# Minibinder design against an MmcQ/YjbR family protein

The target was a bacterial DNA-binding protein of the MmcQ/YjbR family.

Target sequence: MPAPRRPATRQPTASMTELHRRKAHLAKICEAYPETVAHSPWENEHLSLEVARKRFGYYLYQHFGDDGRSGAVLKAVPLMQEMLVETDPDRFWVPAFVGRHGWIGIRFDLEEPNWDEIADFVRDAWILTAPKKLRRALESGGTRS

Starting binder sequence: MTEEEKKKLKKKLERRIEYGKIMVLPPLIAYIESGGKRSKKDREELKEDVERLLEIVKEYFEA

Predicted starting complex, target first:
Amino acid sequence: MPAPRRPATRQPTASMTELHRRKAHLAKICEAYPETVAHSPWENEHLSLEVARKRFGYYLYQHFGDDGRSGAVLKAVPLMQEMLVETDPDRFWVPAFVGRHGWIGIRFDLEEPNWDEIADFVRDAWILTAPKKLRRALESGGTRS
Amino acid sequence: MTEEEKKKLKKKLERRIEYGKIMVLPPLIAYIESGGKRSKKDREELKEDVERLLEIVKEYFEA
């Protein structure tokens, strides 16, 4: 019998109101970090996620591509993109351009995201991008539990 | 290539160019405004992205 085929890409199911709420939630997660902003230099619904003026992510609202996805695009640790897309191709995709450099796309236009998971992705992206001084400051401010 | 196939190709290229407007142009502008202050790795990735965007734009003009 042939191996099971991966399912076709799911169509967006989230409402516009849900997408705006999820965008705001992502922005709050990002802006909890030092010198980190979520803003739209394009004056539209997209966000640029930056630490110390270096971009580590995007929020893309009904972004272009084959199906008009909405979601986060984040810098990712090595090999993470391949693993995520293999494991859950409905939620994760390889974005244009930055995807060739290992960045991961995460659908926000399906079910409610797991916000603990998103916070972990944001943390990884932030650590990969933030100046060493800021990383050290964050590590020194954190207490072991 | 049929008229319908040509139209679909042109729309596909337009969507890819919109990705470039969001992902490539702003980092390129920031790179220039900083006076070219980026790591070798970041600079090489940006160059690759710019070159790919130009290839897509060339295809669009020919479609």
């Amino acid at each position: 019998m042939p191996a099971p085929r991966r399912p076709a890409t799911r169509q967006p199911t989230a409402s516009m109101t849900e997408l705006h709420r999820r965008k705001a939630h992502l922005a709050k997660i990002c802006e909890a970090y030092p010198e980190t902003v979520a803003h739209s230099p394009w004056e539209n619904e997209h966000l640029s996620l930056e630490v110390a003026r270096k971009r580590f992510g995007y929020y893309l609202y009904q972004h272009f591509g084959d199906d008009g996805r909405s979601g986060a695009v984040l810098k990712a640790v090595p090999l993470m993109q391949e693993m995520l897309v293999e494991t859950d191709p409905d939620r994760f995709w390889v974005p244009a351009f930055v995807g060739r450099h290992g960045w991961i796309g995460i659908r926000f236009d399906l079910e409610e995201p797991n916000w603990d998971e998103i916070a972990d992705f944001v943390r990884d992206a932030w650590i990969l991008t933030a100046p060493k001084k800021l990383r050290r400051a964050l590590e020194s401010g954190g207490t072991r539990s | 290539m049929t008229e319908e196939e040509k139209k679909k190709l042109k729309k596909k290229l337009e969507r890819r160019i919109e990705y470039g407007k969001i992902m490539v142009l702003p980092p390129l502008i920031a790179y220039i405004e900083s006076g070219g202050k980026r790591s070798k790795k970041d600079r090489e990735e940006l160059k690759e992205d710019v070159e790919r965007l130009l290839e897509i734009v060339k295809e669009y003009f020919e479609a």

All structures and binding changes described here were computed predictions, not measurements.

## Trial 1: Y19S and R52D

Introduced into the starting binder, Y19S and R52D produced a predicted gain in binding. On the binder's first helix, Y19 had lain against target H63, F64, A96 and F97; the smaller serine kept H63 and F97 and hydrogen-bonded to H63. On the second helix, R52 had placed a positive charge beside target R100, whereas aspartate formed a salt bridge with it. Turning repulsion into attraction plausibly helped, though neither mutation was tested alone. This variant became the parent sequence, the best design so far and the base for further mutations.

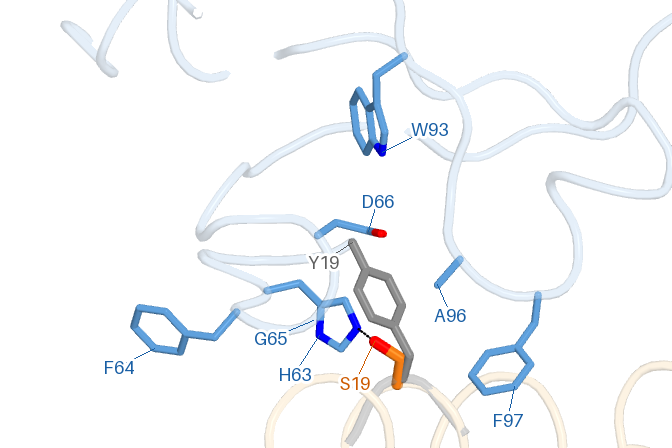
Y19S near target H63, F64 and F97, with the old side chain in gray, the new one in orange and target residues in blue. These views use one predicted model apiece and draw its polar contacts as dashes; the description keeps to bonds found in a majority of the models.

## Trial 2: V24F and D49E

The V24F/D49E variant was expected to bind far less tightly than the parent sequence, and no reliable complex was obtained. Binder V24 had rested on target F97, and binder D49 had hydrogen-bonded to target H101. Both replacements were larger, so crowding or a displaced hydrogen bond may have been responsible. Both were dropped.

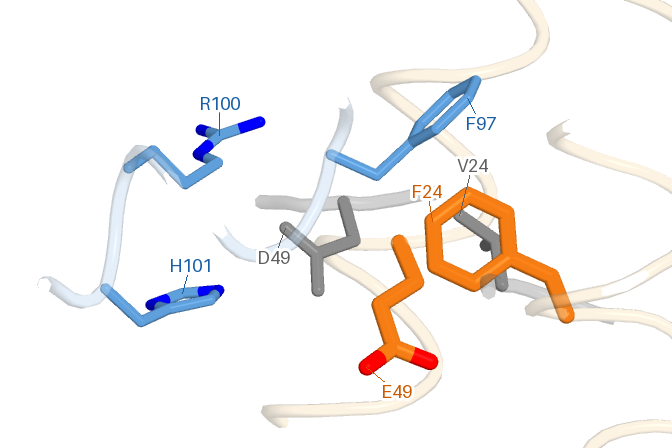
V24F and D49E beside target F97, R100 and H101.

## Trial 3: L53V

When L53V was applied, predicted binding persisted about unchanged. Valine, like leucine, touched target F97 from the second helix, suggesting that a shorter hydrophobic side chain sufficed. Elsewhere, binder M23 reached target L60, while binder S19 and I22 lost touch with target F97 and Y58, respectively. The parent sequence kept L53.

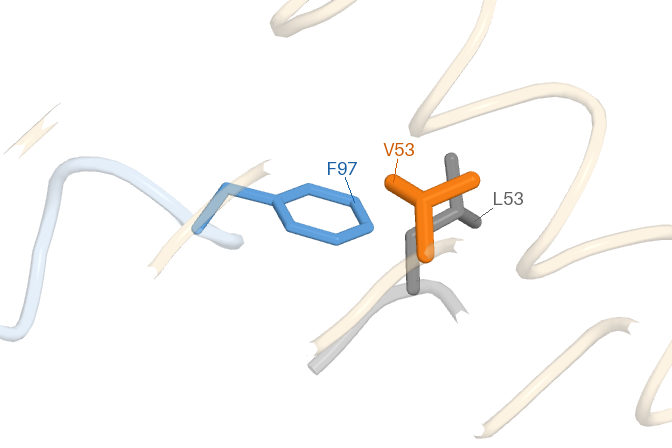
L53V next to target F97.

## Trial 4: M23N and E48H

Together, M23N and E48H produced a large loss in predicted binding, leaving the binder without a dependable placement. Binder M23 had nestled against target Y58, F97 and V98, a hydrophobic site probably ill suited to asparagine. Binder E48 had formed a salt bridge with target R100, which a mostly neutral histidine would not replace. Either could have mattered, and neither was kept.

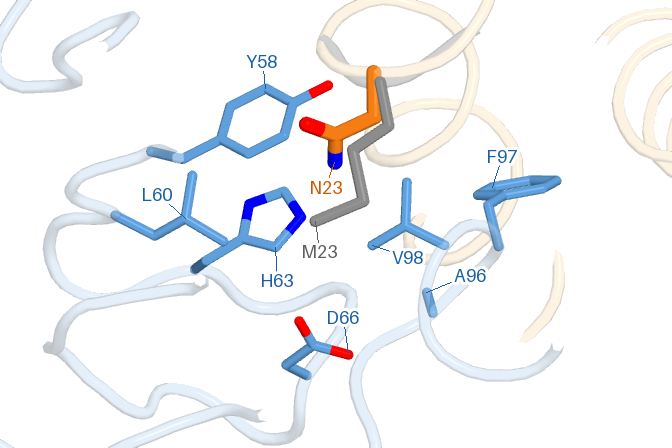
M23N, overlaid on the parent's pose, among target Y58, F97 and V98.

## Trial 5: S19Y and D52F

The S19Y/D52F variant was predicted to bind less tightly than the parent sequence. The restored tyrosine spread over target L60, H63, F64, A96 and F97 and hydrogen-bonded to the backbone of that H63–G65 loop. Binder F52 still touched target F97 but could not form the salt bridge with R100. The tyrosine's wider contacts may have failed to offset that loss. The pair was discarded.

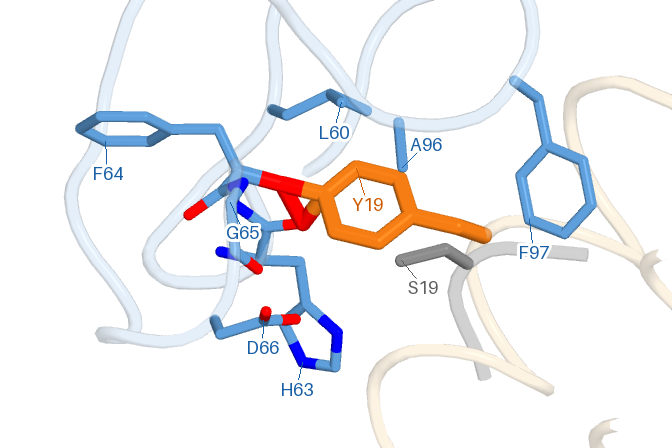
S19Y with target L60, H63, F64, A96 and F97.

## Trial 6: R15M and L53Q

When R15M and L53Q were applied, modelled binding weakened sharply and no trustworthy complex emerged. Binder R15 had leaned on target F64, and binder L53 on target F97. Glutamine put a polar group where leucine and valine had both been tolerated, a possible cause that could not be separated from the loss of the arginine. The parent sequence stood.

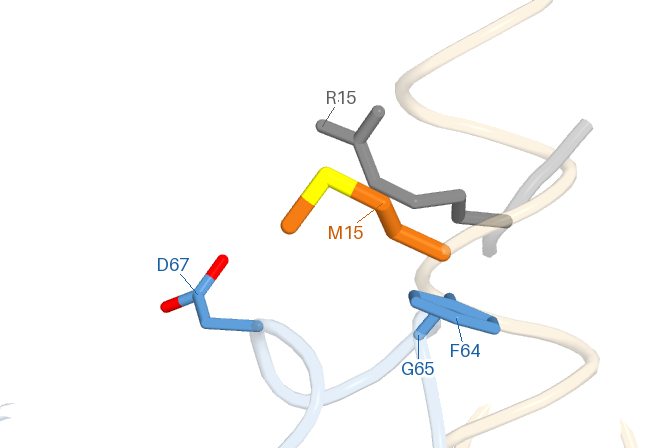
R15M, superimposed on the parent's pose, near target F64, G65 and D67.

## Trial 7: E45R and L53A

Introduced into the parent sequence, E45R and L53A produced a steep drop in predicted binding, with no settled binding mode. Binder E45 had lain against target H101, with a backbone hydrogen bond to it. Arginine may have been unwelcome near the basic R100–H101 stretch of the target, or alanine may have been too small to cover F97. Neither was carried forward.

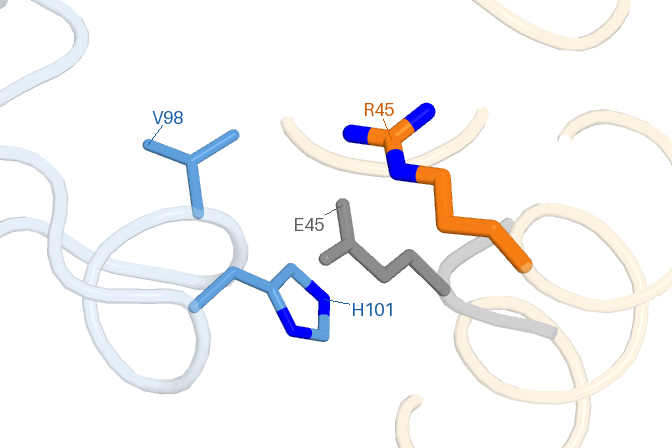
E45R, placed on the parent's pose, beside target V98 and H101.

## Trial 8: I22K and E48R

The I22K/E48R variant was expected to bind much less tightly, and its position on the target was uncertain. Binder I22 had sat among the rings of target W42, H46 and Y58, where a charge would probably be costly to bury. E48R replaced a salt-bridge partner of target R100 with a like charge. Both were set aside.

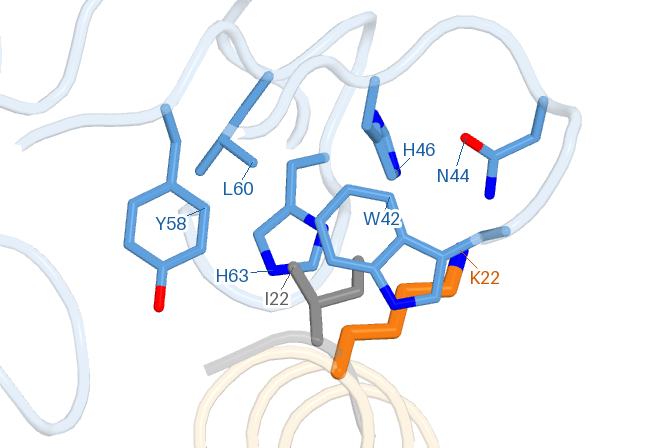
I22K, overlaid on the parent's pose, among target W42, H46 and Y58.

## Trial 9: D52L

When D52L was applied, predicted binding weakened greatly and the complex could no longer be modelled reliably. Binder D52 had touched target F97 and paired with R100, so this single mutation supported the value of an acid there. The lost salt bridge was probably not the whole explanation, since earlier designs with arginine or phenylalanine at 52, both carrying Y19, had still docked. D52 stayed.

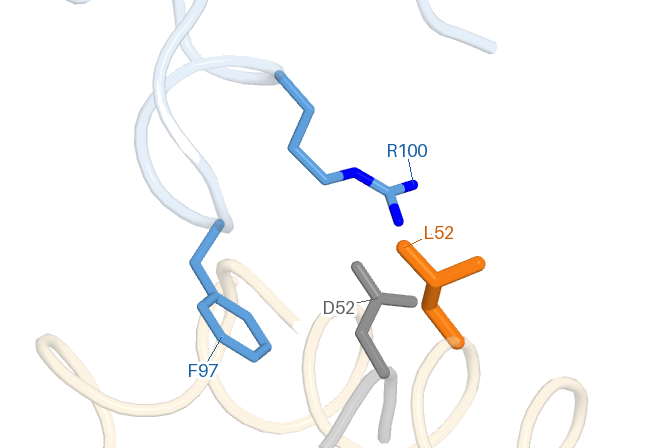
D52L, superimposed on the parent's pose, with target F97 and R100.

## Trial 10: M23F

Introduced into the parent sequence, M23F produced a gain in predicted binding. Phenylalanine kept the methionine's contacts with target Y58, F97 and V98 and extended to L60, V73, P95 and A96, although the backbone hydrogen bond to Y58 disappeared. The rigid ring apparently filled this hydrophobic pocket more completely. This variant became the parent sequence.

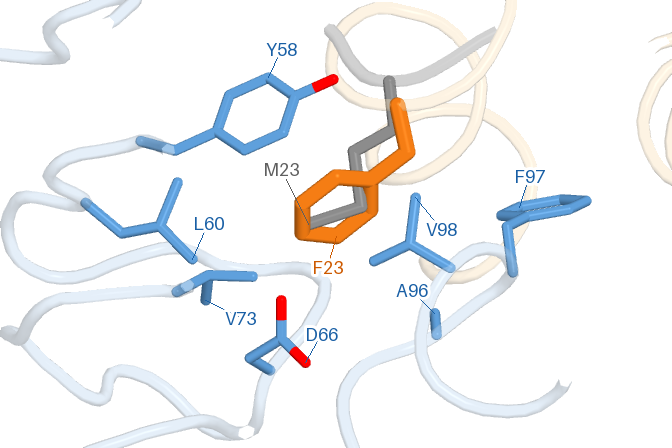
M23F among target Y58, L60, V73, F97 and V98.

## Trial 11: R15H and F23V

The R15H/F23V variant was predicted to bind less tightly than the new parent sequence. Histidine preserved the binder's contact with target F64. Valine regained the backbone hydrogen bond to target Y58 but touched only Y58 and F97. Underfilling the pocket was the likelier cause, though R15H may have contributed. Neither was retained.

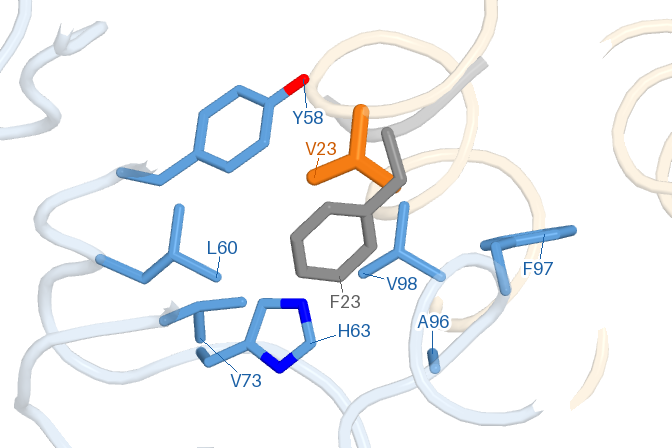
F23V with target Y58, L60, V73 and F97.

## Trial 12: R38W

When R38W was applied, modelled binding weakened severely, with no credible docking. R38, in a binder loop, had only grazed target R53, so the contacts did not explain the result. A bulky aromatic may have disturbed the loop between the helices. R38 was kept.

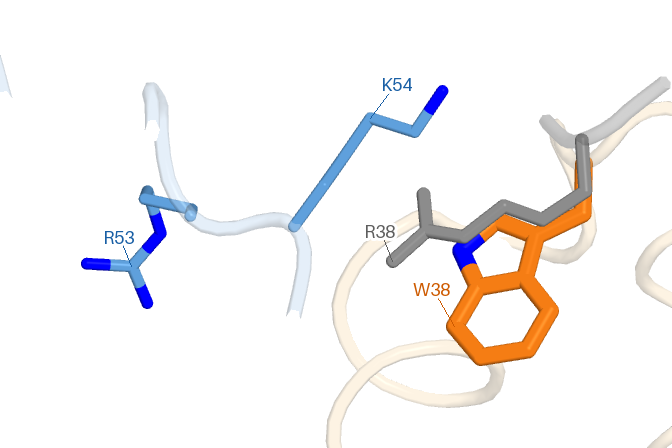
R38W, placed on the parent's pose, near target R53 and K54.

## Trial 13: E18G and I22L

Combined, E18G and I22L produced a loss in predicted binding. Binder E18 had rested against target F64, whereas glycine merely brushed H63. Leucine kept the isoleucine's contacts with target W42, H46, Y58 and H63 and added a backbone hydrogen bond to Y58. Suspicion therefore fell on glycine, which also tends to destabilize helices, but it was not tested alone. The pair was dropped.

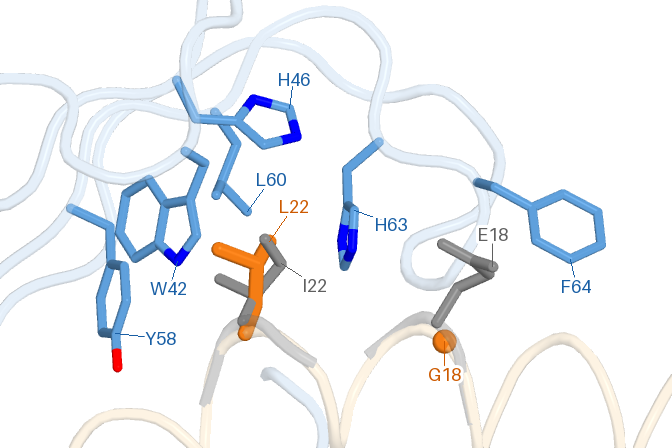
E18G and I22L with target W42, H46, Y58, H63 and F64.

## Trial 14: E45D

The E45D variant was expected to bind about as well as the parent sequence. Aspartate kept both the contact with target H101 and the backbone hydrogen bond, suggesting that the acid's length mattered little. The binder retained E45.

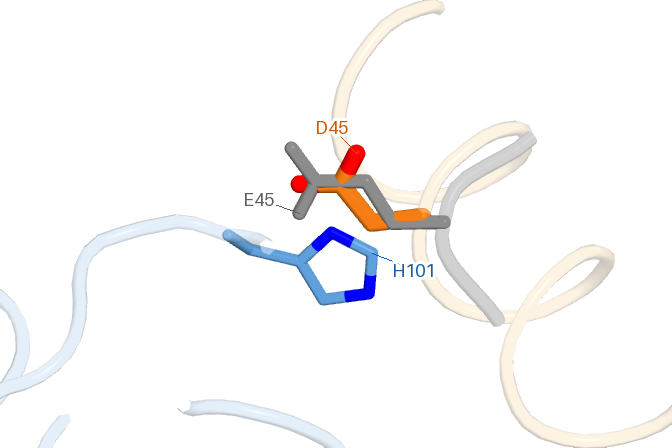
E45D beside target H101.

## Trial 15: V24I

When V24I was applied, predicted binding weakened by a wide margin. Isoleucine touched target F97 as valine had, while binder F23 lost target P95, and binder P26 and P27 picked up target P41 and R55. These shifts did not readily explain so large a loss, though the extra bulk may have nudged the first helix out of position. V24 stayed.

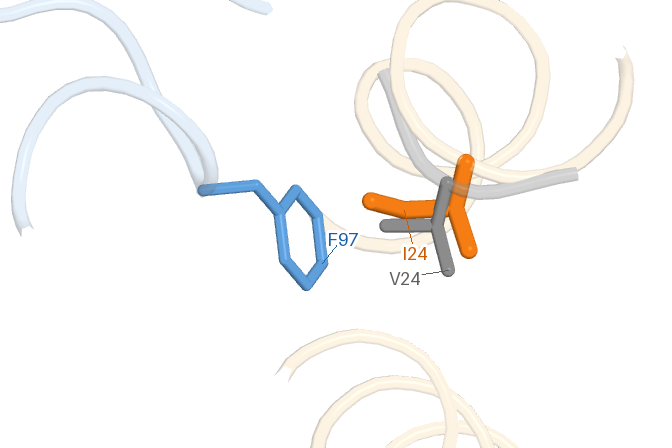
V24I next to target F97.

## Trial 16: K12E and I56V

Introduced into the parent sequence, K12E and I56V produced a predicted gain in binding. Binder position 12 had no lasting target contact before or after, and shortening I56 removed its contact with target F97. Elsewhere, binder K11 reached target F64 and binder D42 formed a salt bridge with target K54, while binder F23 lost target A96. The benefit was probably indirect and could not be assigned to either mutation. Both were kept.

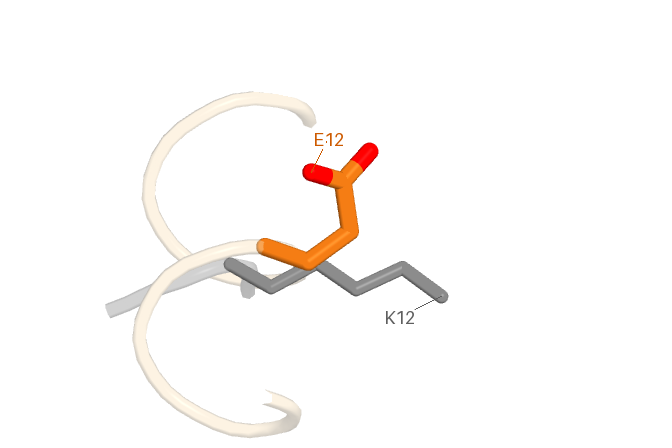
K12E on the binder, with no target residue close enough to be drawn.

## Final design

The best design, from trial 16, carried K12E, Y19S, M23F, R52D and I56V. It was predicted to bind far better than the starting binder, with a confidently modelled interface.

Final binder sequence: MTEEEKKKLKKELERRIESGKIFVLPPLIAYIESGGKRSKKDREELKEDVEDLLEVVKEYFEA

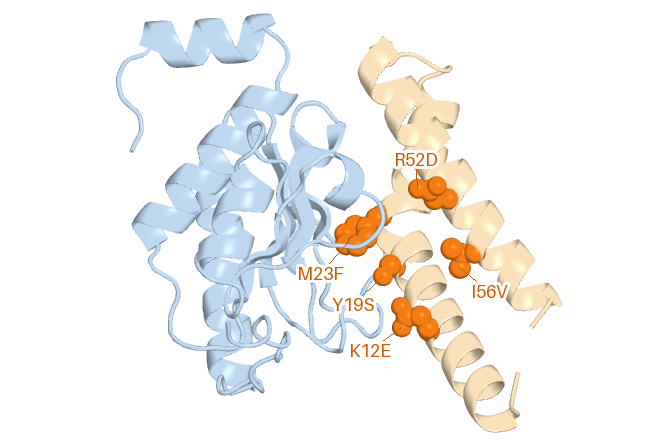
The final complex, with the target in pale blue, the binder in pale orange and side chains that differ from the start as orange spheres.

## What the target wanted

The predictions favored a hydrophobic core flanked by acids. An aromatic at binder position 23 filled the pocket lined by target Y58, L60, V73, F97 and V98, and binder I22 lay among target W42, H46 and Y58. Target F97 was surrounded by binder residues including S19, V24 and L53, with valine preferred at 24 and leucine or valine tolerated at 53. Binder E48 and D52 paired with target R100, D49 and either acid at 45 engaged H101, and K11, R15 and E18 covered F64.

The predictions disfavored extra bulk at 24, leucine at 52 and tryptophan at loop position 38, each tested alone. Less certainly, because the mutations came in pairs, they argued against polar or charged residues at 22, 23 and 53, shrinking 23, glycine at 18, and positive charge facing target R100 and H101.